# Sequence Variants at the Strand Face of a Flavobacterial Single-Strand Binding Protein

## The surface covered by the binder

The target was a member of the single-strand binding protein family from Flavobacteriaceae, a family known for coating single-stranded DNA. The binder, a three-helix minibinder, was modelled against an exposed face built almost entirely of β-strands. Oily and aromatic side chains form the middle of this face, while lysines, arginines and a few acidic residues lie among and around them. Such a surface offers both a greasy area to bury and charged or polar groups to pair. All structures and effects described here were computed, the effects by comparing a structure prediction model's assessments of the interfaces; none was measured.

Target sequence: MESIFISGNIGSDADVKQKSQDQFLIRFSLAATKKWIDPETGEQDSRTNWYTVFKRTKKHPQKLIDLLKKGHKVLVVGEPSYNVNTYGSGVKVEVLVNAKNIELQTFDKSDNSVSNNQNSGTDDDDLPF

Starting binder sequence: SHVTLDDLKDEVEELEADAKKLRRKFNGRNAKADNDLRKAERKIKAAYVLVRKAERTKDDDEREELMEEIKTLIVAIDNLLLMVNFQ

Structure prediction before any mutation:
Amino acid sequence: MESIFISGNIGSDADVKQKSQDQFLIRFSLAATKKWIDPETGEQDSRTNWYTVFKRTKKHPQKLIDLLKKGHKVLVVGEPSYNVNTYGSGVKVEVLVNAKNIELQTFDKSDNSVSNNQNSGTDDDDLPF
Amino acid sequence: SHVTLDDLKDEVEELEADAKKLRRKFNGRNAKADNDLRKAERKIKAAYVLVRKAERTKDDDEREELMEEIKTLIVAIDNLLLMVNFQ
């Protein structure tokens, strides 16, 4: 069993394709950024790892699509897979995640009265699988 | 645990049908999609070879090993076709 946990920001609004009457495919990009202070210069430095996230649903995933917007912060738990591509003398690796769980972690306009919309698995409670 | 060899064969057949639909859709104009489809098509052929070998094998331990290899191929094919679907 292999699982990866990625907390990051969505890079582009999620794409959806209907494969069949009861199968929908969802894809989005996820940016996981580390930041630190360079000890020699005192300046901020960073590194971003990019992941391609896939999710399957049996019903049209309108609620999930509405939440998976560019800039939103999410936690993704899923199975990693790697696609290695060779081009002439170069190699590129695509890192894929088949999501089991997607959890929205931030709302831009939260009024702070109740946090169940920010860190609860709102999109988990009603997902068709 | 209770996945049968016939179940695995049906999955390979479904993936093959999916790959054929995607091949028609792209017409060879997308190099990335074409590359990923070629990988998937090669793995589908390999999966059929393993299915036929597993159907002929009398040793239960060998058949189980072949079935695990087929499952690994199915996952790899499925991920390749997912990527092509969004090209």
């Amino acid at each position: 069993m292999e699982s990866i946990f990625i907390s990051g920001n969505i890079g582009s609004d999620a794409d959806v394709k209907q494969k069949s009457q009861d199968q929908f495919l969802i894809r989005f990009s996820l940016a996981a950024t580390k930041k630190w202070i360079d000890p020699e210069t005192g300046e901020q430095d960073s590194r971003t790892n990019w992941y391609t996230v896939f999710k399957r649903t049996k019903k049209h995933p309108q609620k999930l699509i509405d939440l998976l917007k560019k800039g939103h912060k999410v936690l993704v738990v899923g199975e990693p897979s790697y696609n290695v591509n060779t081009y002439g003398s170069g190699v590129k690796v695509e890192v894929l995640v088949n999501a089991k769980n997607i959890e929205l972690q931030t709302f831009d306009k939260s009024d702070n009265s109740v946090s169940n919309n920010q860190n609860s698995g709102t999109d988990d409670d009603d997902l068709p699988f | 645990s209770h996945v049968t060899l016939d179940d695995l064969k049906d999955e390979v057949e479904e993936l093959e049908a999916d790959a054929k639909k995607l091949r028609r859709k792209f017409n060879g104009r997308n190099a990335k999609a074409d590359n990923d489809l070629r990988k998937a098509e090669r793995k589908i052929k390999a999966a059929y070879v393993l299915v036929r070998k597993a159907e002929r094998t009398k040793d239960d331990d060998e058949r189980e090993e072949l079935m695990e290899e087929i499952k690994t191929l199915i996952v790899a094919i499925d991920n390749l076709l997912l990527m092509v679907n969004f090209q």

In the starting model, helix 3 of the binder supplied the hydrophobic contacts through Leu82, Met83 and Phe86, which met target residues including Leu25, Phe54 and Leu96. Around them, binder Asp18 and Asp78 formed salt bridges with target Lys19 and Arg56, and binder Lys39 hydrogen-bonded to the strand carrying target Asn83 and Asn85. This design was the first reference.

## p.Phe86Ala

Phe86 lies near the end of helix 3. Its ring packed against target Asp15, Val16, Lys17, Leu25, Ile26, Arg27 and Phe54, and its backbone hydrogen-bonded to Arg27. Binding of the binder after p.Phe86Ala was predicted to be much worse than that of the reference, which was retained. The model gave no reliable placement for the variant, so its contacts cannot be read. Alanine probably leaves too little surface to replace the ring.

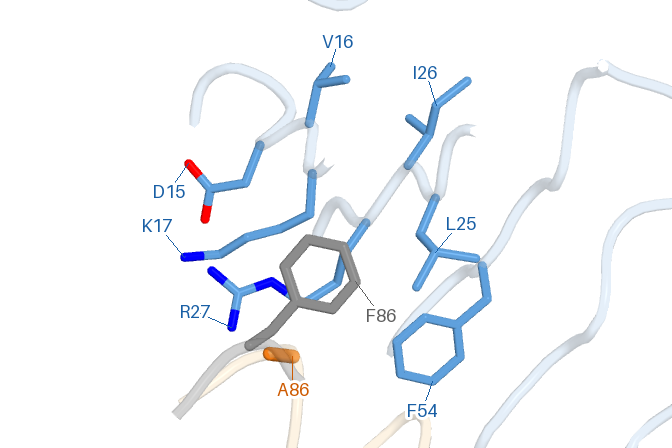
The p.Phe86Ala variant laid onto the earlier pose, with the old side chain in gray, the new one in orange and target residues Asp15, Val16, Lys17, Leu25, Ile26, Arg27 and Phe54 in blue. Dashes in these pictures mark polar contacts in a single prediction; the description keeps to bonds found in a majority of the models.

## p.Met83Ser

Met83, also on helix 3, packed against target Phe54, Asn83 and Leu96. Against the reference, p.Met83Ser likely wins on binding, and by a large predicted margin; it was carried forward. Ser83 made only slight contact with target Phe54, and the proximity of binder Lys25 to the like-charged target Lys17 disappeared. The contacts lost at position 83 do not explain the gain, though a smaller side chain may be easier to accommodate here.

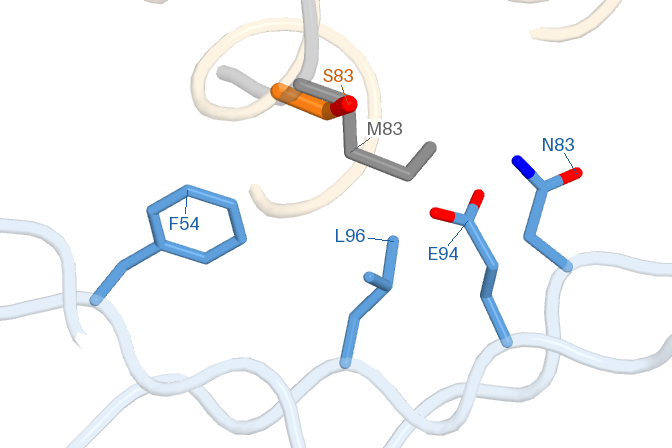
Close-up of p.Met83Ser with target residues Phe54, Asn83, Glu94 and Leu96.

## p.Asp36Leu, p.Leu82Met and p.Ser83Ala

Three edits were combined. On helix 2, Asp36 hydrogen-bonded to target Asn83 but sat near the like-charged Glu94. On helix 3, Leu82 packed on target Leu25, Phe54 and Arg56, while Ser83 grazed Phe54. As a result of the three edits, affinity toward the target was predicted to be gained, plainly though not dramatically, and all three were carried forward.

Leu36 kept only a light touch on target Asn83, Met82 extended its packing to Asn98, and Ala83 packed on Phe54. Binder Lys32, Asn35 and Asp78 lost polar contacts with target Glu94, Asn85 and Asn98, respectively. The added nonpolar contact may have outweighed these losses, but the share of each edit is unknown.

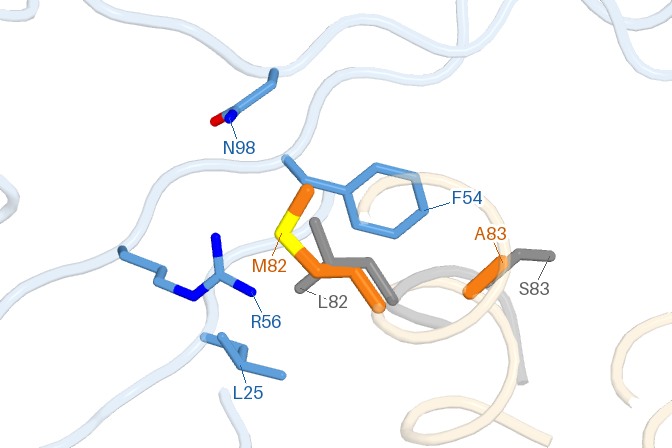
Close-up of p.Leu82Met and p.Ser83Ala with target residues Leu25, Phe54, Arg56 and Asn98.

## p.Phe86Val

In the updated reference, Phe86 still packed across target residues Asp15 to Lys17, Leu25 to Arg27, and Phe54. The edit p.Phe86Val, when placed in the reference, was predicted to shift binding to the target strongly and unfavorably, and it was not kept. No dependable pose emerged. Valine is nonpolar but much smaller than phenylalanine, so hydrophobicity alone was probably insufficient.

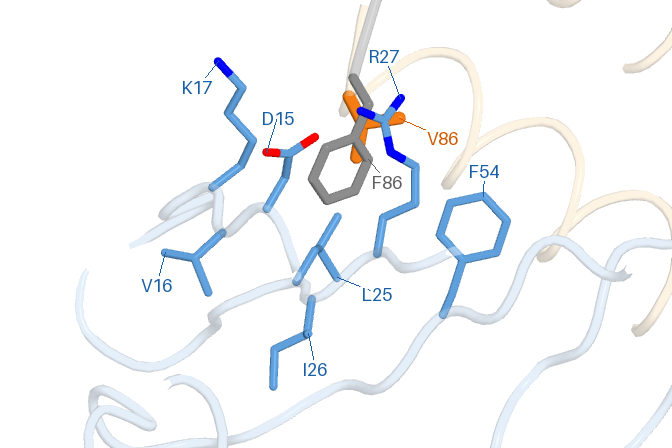
The p.Phe86Val variant laid onto the earlier pose, with target residues Asp15, Val16, Lys17, Leu25, Ile26, Arg27 and Phe54.

## p.Glu68Met, p.Asn79Gly and p.Phe86Tyr

All three positions are on helix 3. The side chain of Glu68 hydrogen-bonded to the backbone of target Met1. Asn79 hydrogen-bonded to target Ser81 and to the backbone of Glu79 and Leu96, also packing on Leu96, and Phe86 filled its usual hydrophobic site. The combination is best thought of as a large predicted downgrade to binding, and the reference stood.

Met68 and Gly79 kept only marginal contacts. Tyr86 still packed on much of the same surface and hydrogen-bonded to the target backbone, but no longer packed on Val16 or Ile26. Binder Asp18 also lost its salt bridge with target Lys19, and Ala83 its packing on Phe54. Losing the polar groups of Glu68 and Asn79 may have contributed, but the effects cannot be separated.

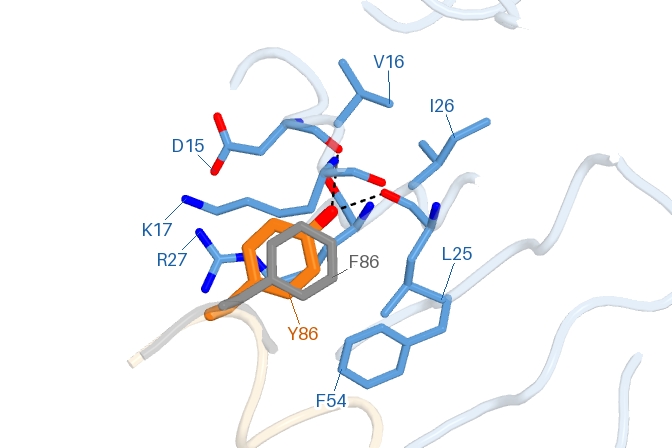
Close-up of p.Phe86Tyr with target residues Asp15, Val16, Lys17, Leu25, Ile26, Arg27 and Phe54.

## p.Ala83Arg

Ala83 packed its small side chain on target Phe54. Binding of the binder after p.Ala83Arg was predicted to be much worse than that of the reference, and the edit was dropped. The model did not settle on a trustworthy arrangement. Arginine's length and charge were probably a poor match for a position that had accepted small residues.

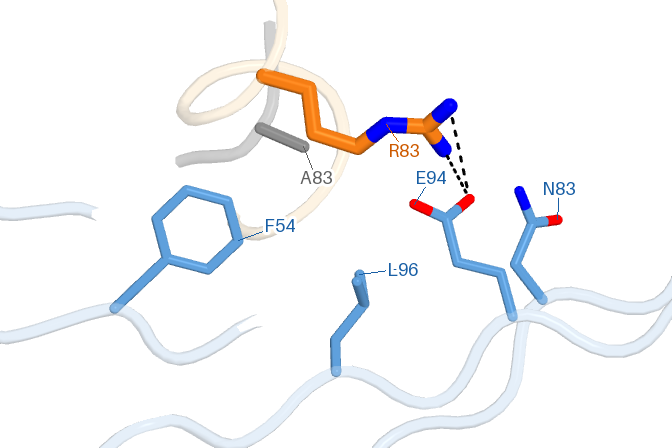
Close-up of p.Ala83Arg with target residues Phe54, Asn83, Glu94 and Leu96.

## p.Phe86Lys

Phe86 was again the residue replaced, with its broad packing around target Leu25, Ile26 and Phe54. Against the reference, p.Phe86Lys likely loses on binding, by a large predicted margin, so phenylalanine stayed. No confident placement was obtained. Lysine brings a positive charge to a site that includes target Lys17 and Arg27, and it lacks the aromatic ring; both are likely drawbacks.

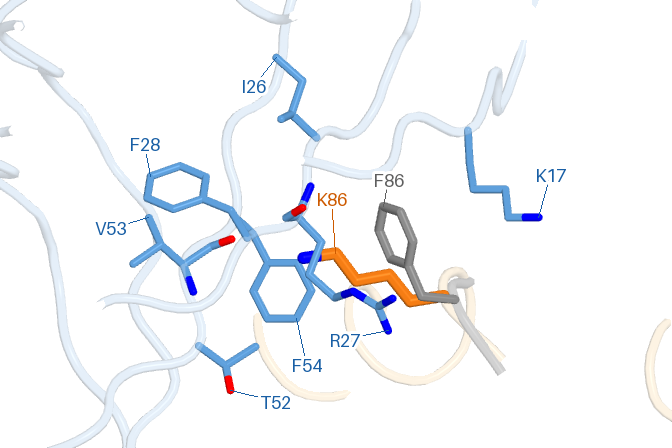
The p.Phe86Lys variant laid onto the earlier pose, with target residues Lys17, Ile26, Arg27, Phe28, Thr52, Val53 and Phe54.

## p.Met82Leu, p.Ala83Gln and p.Asn85Ser

Met82 packed on target Leu25, Phe54, Arg56 and Asn98, and Ala83 on Phe54. Asn85 hydrogen-bonded to Lys19 and packed on Leu25. As a result of the three edits, a large loss of affinity toward the target was predicted, and none was kept.

Leu82 no longer reached target Asn98. Gln83 hydrogen-bonded to Asn83 and packed on Leu96 instead of Phe54, while Ser85 had only faint contact with Lys17 and Leu25. Hydrogen bonds from binder Lys39 and Glu68 were also lost. The shorter Ser85 probably could not replace asparagine's contacts, but the decline cannot be assigned to any one edit.

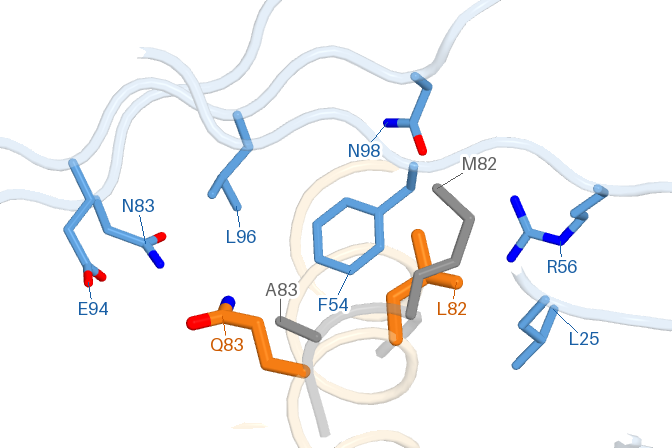
Close-up of p.Met82Leu and p.Ala83Gln with target residues Leu25, Phe54, Arg56, Asn83, Glu94, Leu96 and Asn98.

## p.Met82Phe

The methionine at position 82 lay against target Leu25, Phe54, Arg56 and Asn98. The edit p.Met82Phe, when placed in the reference, was predicted to shift binding to the target strongly and unfavorably; Met82 remained. The variant had no reliable pose. A bulky, rigid ring may be harder to fit here than a flexible methionine.

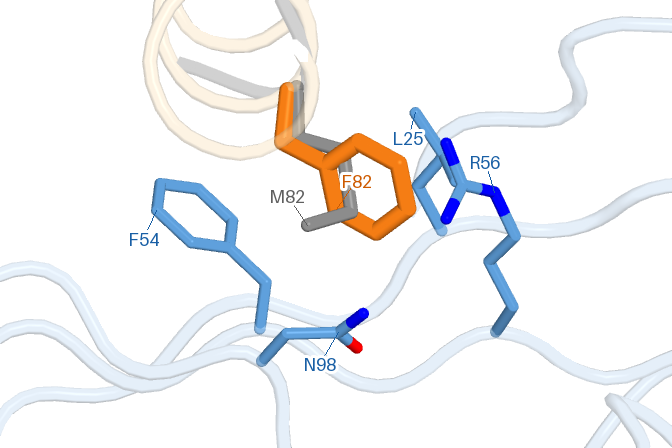
The p.Met82Phe variant laid onto the earlier pose, with target residues Leu25, Phe54, Arg56 and Asn98.

## p.Ala76Ser

Ala76 on helix 3 made only glancing contact with target Ser81. The edit p.Ala76Ser is best thought of as neutral for predicted binding, and the reference was left unchanged. Ser76 made the same slight contact. The added hydroxyl gained no modelled hydrogen bond to the target, consistent with the small effect.

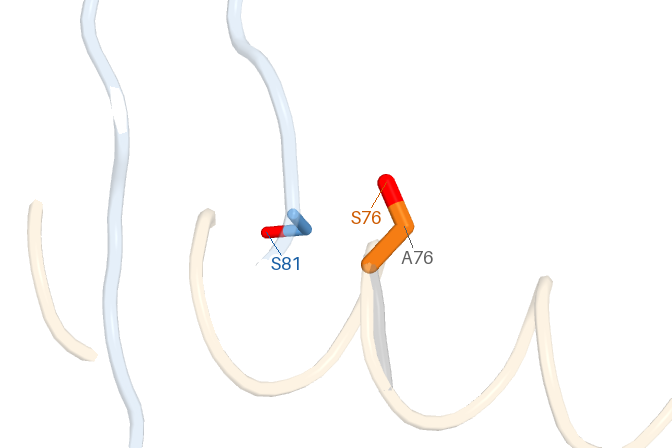
Close-up of p.Ala76Ser with target residue Ser81.

## p.Asp18Asn, p.Leu36Asn and p.Asn79Tyr

Asp18 on helix 1 formed a salt bridge with target Lys19, Leu36 on helix 2 lightly touched Asn83, and Asn79 on helix 3 held its hydrogen bonds to Glu79, Ser81 and Leu96. Binding of the binder after these three edits was predicted to be much worse than that of the reference, and none was carried forward.

The binder adopted a different pose. Asn18 had no lasting target contact, Asn36 brushed Asn85, and Tyr79 packed on Thr52, Phe54, Glu94 and Leu96 while hydrogen-bonding to Glu94. Removing the charge of Asp18 probably cost the salt bridge, but the changed pose prevents any finer attribution.

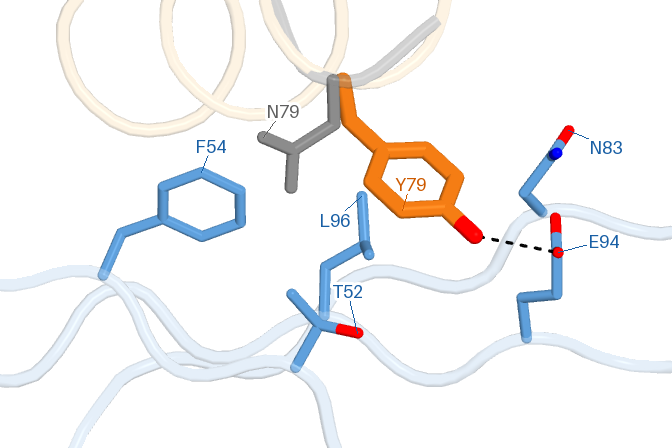
Close-up of p.Asn79Tyr, with the old binder laid onto the new pose and target residues Thr52, Phe54, Asn83, Glu94 and Leu96.

## p.Met82Lys

Met82 still packed on target Leu25, Phe54, Arg56 and Asn98. Against the reference, p.Met82Lys likely loses on binding, again by a large predicted margin, and it was rejected. No confident pose was available to show new contacts. A positive charge near target Arg56 is a likely liability.

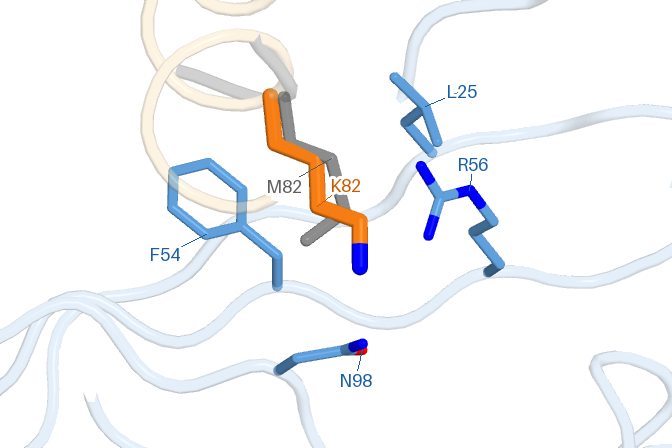
The p.Met82Lys variant laid onto the earlier pose, with target residues Leu25, Phe54, Arg56 and Asn98.

## p.Phe86Leu

Phe86 retained its wide packing, from target Asp15 to Phe54. As a result of p.Phe86Leu, a large loss of affinity toward the target was predicted, so the edit was not kept. Leu86 still packed on Leu25, Arg27 and Phe54, and its backbone hydrogen-bonded to Arg27, but contact with Asp15, Val16, Lys17 and Ile26 was gone. Leucine, though hydrophobic, probably covers too little of the site without an aromatic ring.

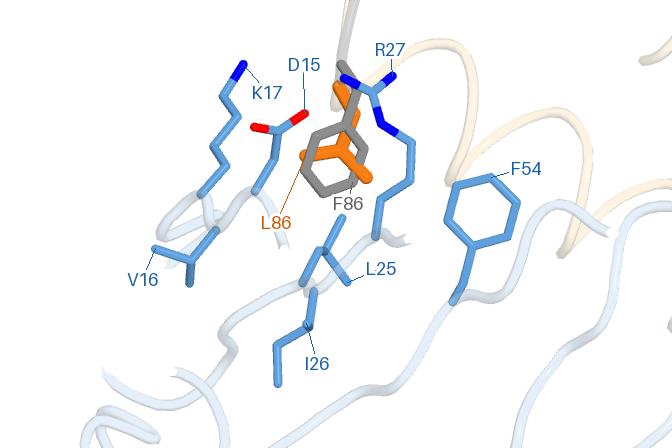
Close-up of p.Phe86Leu with target residues Asp15, Val16, Lys17, Leu25, Ile26, Arg27 and Phe54.

## p.Met82Glu

Met82 had the same packing partners, including the positively charged target Arg56. The edit p.Met82Glu, when placed in the reference, was predicted to shift binding to the target strongly and unfavorably, and methionine was retained. Glu82 gained a salt bridge with Arg56 and still packed on Phe54, but lost Leu25 and Asn98. The new ion pair probably did not repay the cost of placing a charge in a largely nonpolar contact.

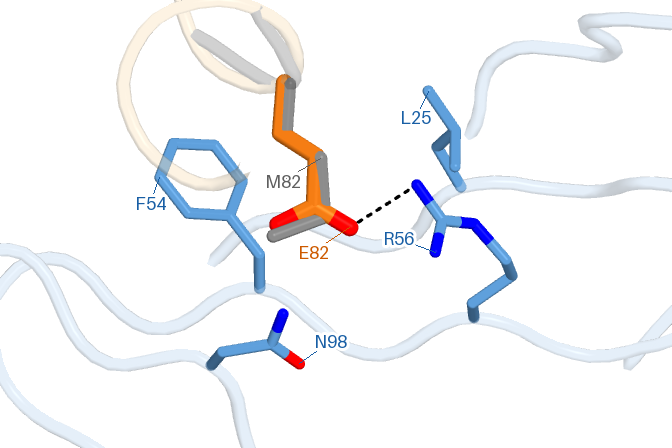
Close-up of p.Met82Glu with target residues Leu25, Phe54, Arg56 and Asn98.

## p.Asn79Gln

Asn79 hydrogen-bonded to target Ser81 and to the backbone of Glu79 and Leu96, and packed on Leu96. The edit p.Asn79Gln is best thought of as a large predicted downgrade to binding, and it was set aside. Gln79 kept several polar contacts and added packing on Asn98, but lost the hydrogen bond to the Leu96 backbone. Packing of binder Met82 on Asn98 and of Ala83 on Phe54 also disappeared. The extra length of glutamine may disturb this arrangement, although the contacts only partly explain so large a drop.

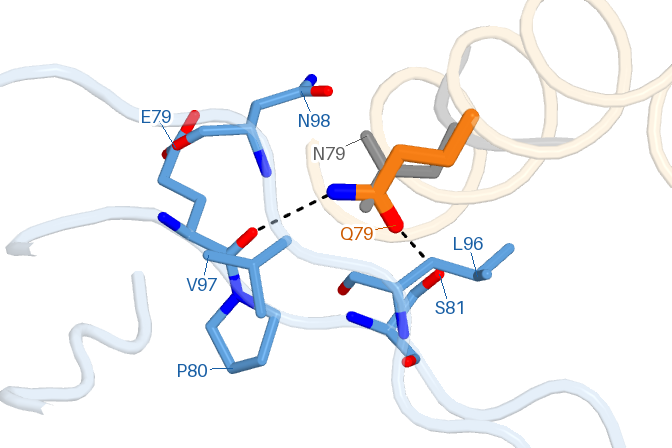
Close-up of p.Asn79Gln with target residues Glu79, Pro80, Ser81, Leu96, Val97 and Asn98.

## p.Asn85His

Asn85 hydrogen-bonded to target Lys19 and packed on Leu25. Binding of the binder after p.Asn85His was predicted to be on par with that of the reference, which was kept. His85 packed on both residues but lost the hydrogen bond. Elsewhere, binder Asp78 gained a hydrogen bond to Asn98, while Met82 lost its packing on Arg56. These modest exchanges may roughly cancel.

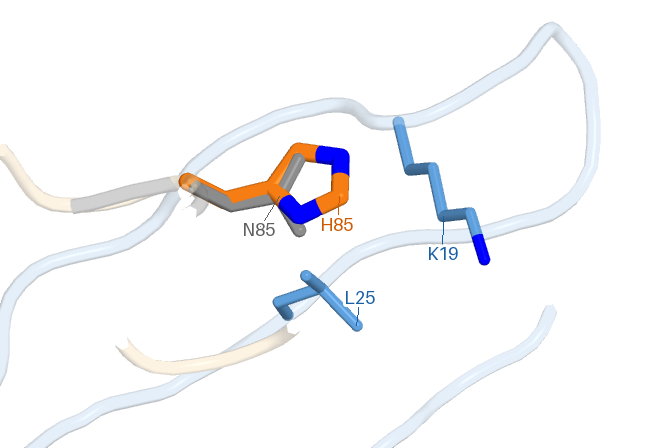
Close-up of p.Asn85His with target residues Lys19 and Leu25.

## The best design

The best design was the reference established by p.Asp36Leu, p.Leu82Met and p.Ser83Ala. Relative to the start, it carries Leu36, Met82 and Ala83, and its predicted binding is far better.

Final binder sequence: SHVTLDDLKDEVEELEADAKKLRRKFNGRNAKADNLLRKAERKIKAAYVLVRKAERTKDDDEREELMEEIKTLIVAIDNLLMAVNFQ

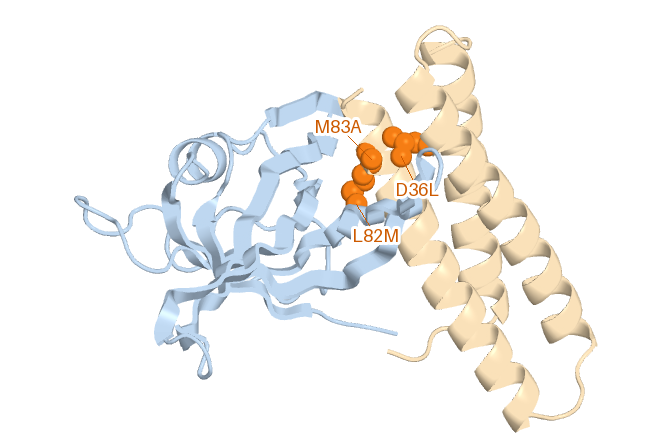
The whole final complex, with the target in pale blue, the binder in pale orange and the side chains that differ from the start shown as orange spheres.

## What this target wants from a binder

The predictions favor a helix that presents a large aromatic residue to the target's Leu25, Ile26 and Phe54. At binder position 86, phenylalanine was preferred to alanine, valine, leucine and lysine; tyrosine also fared poorly, but only alongside other edits. Position 82 favors methionine: phenylalanine, lysine and glutamate each brought a large predicted loss, whereas the comparison with leucine was never isolated. Position 83 favors a small side chain. Serine alone surpassed methionine and arginine alone was unfavorable, but alanine's advantage over serine remains unseparated from its companion edits.

Polar contacts appear to matter around this core. Asparagine at position 79 suits the target's Ser81 and neighboring backbone, and even glutamine was predicted to be much worse. Position 85 tolerates asparagine or histidine beside Lys19 and Leu25, while position 76 accepts alanine or serine. Acidic residues at positions 18 and 78 offer sensible partners for Lys19 and Arg56, although neither was tested alone. The predictions therefore advise against shrinking the aromatic anchor, placing charge at position 82, or putting a long, charged side chain at position 83.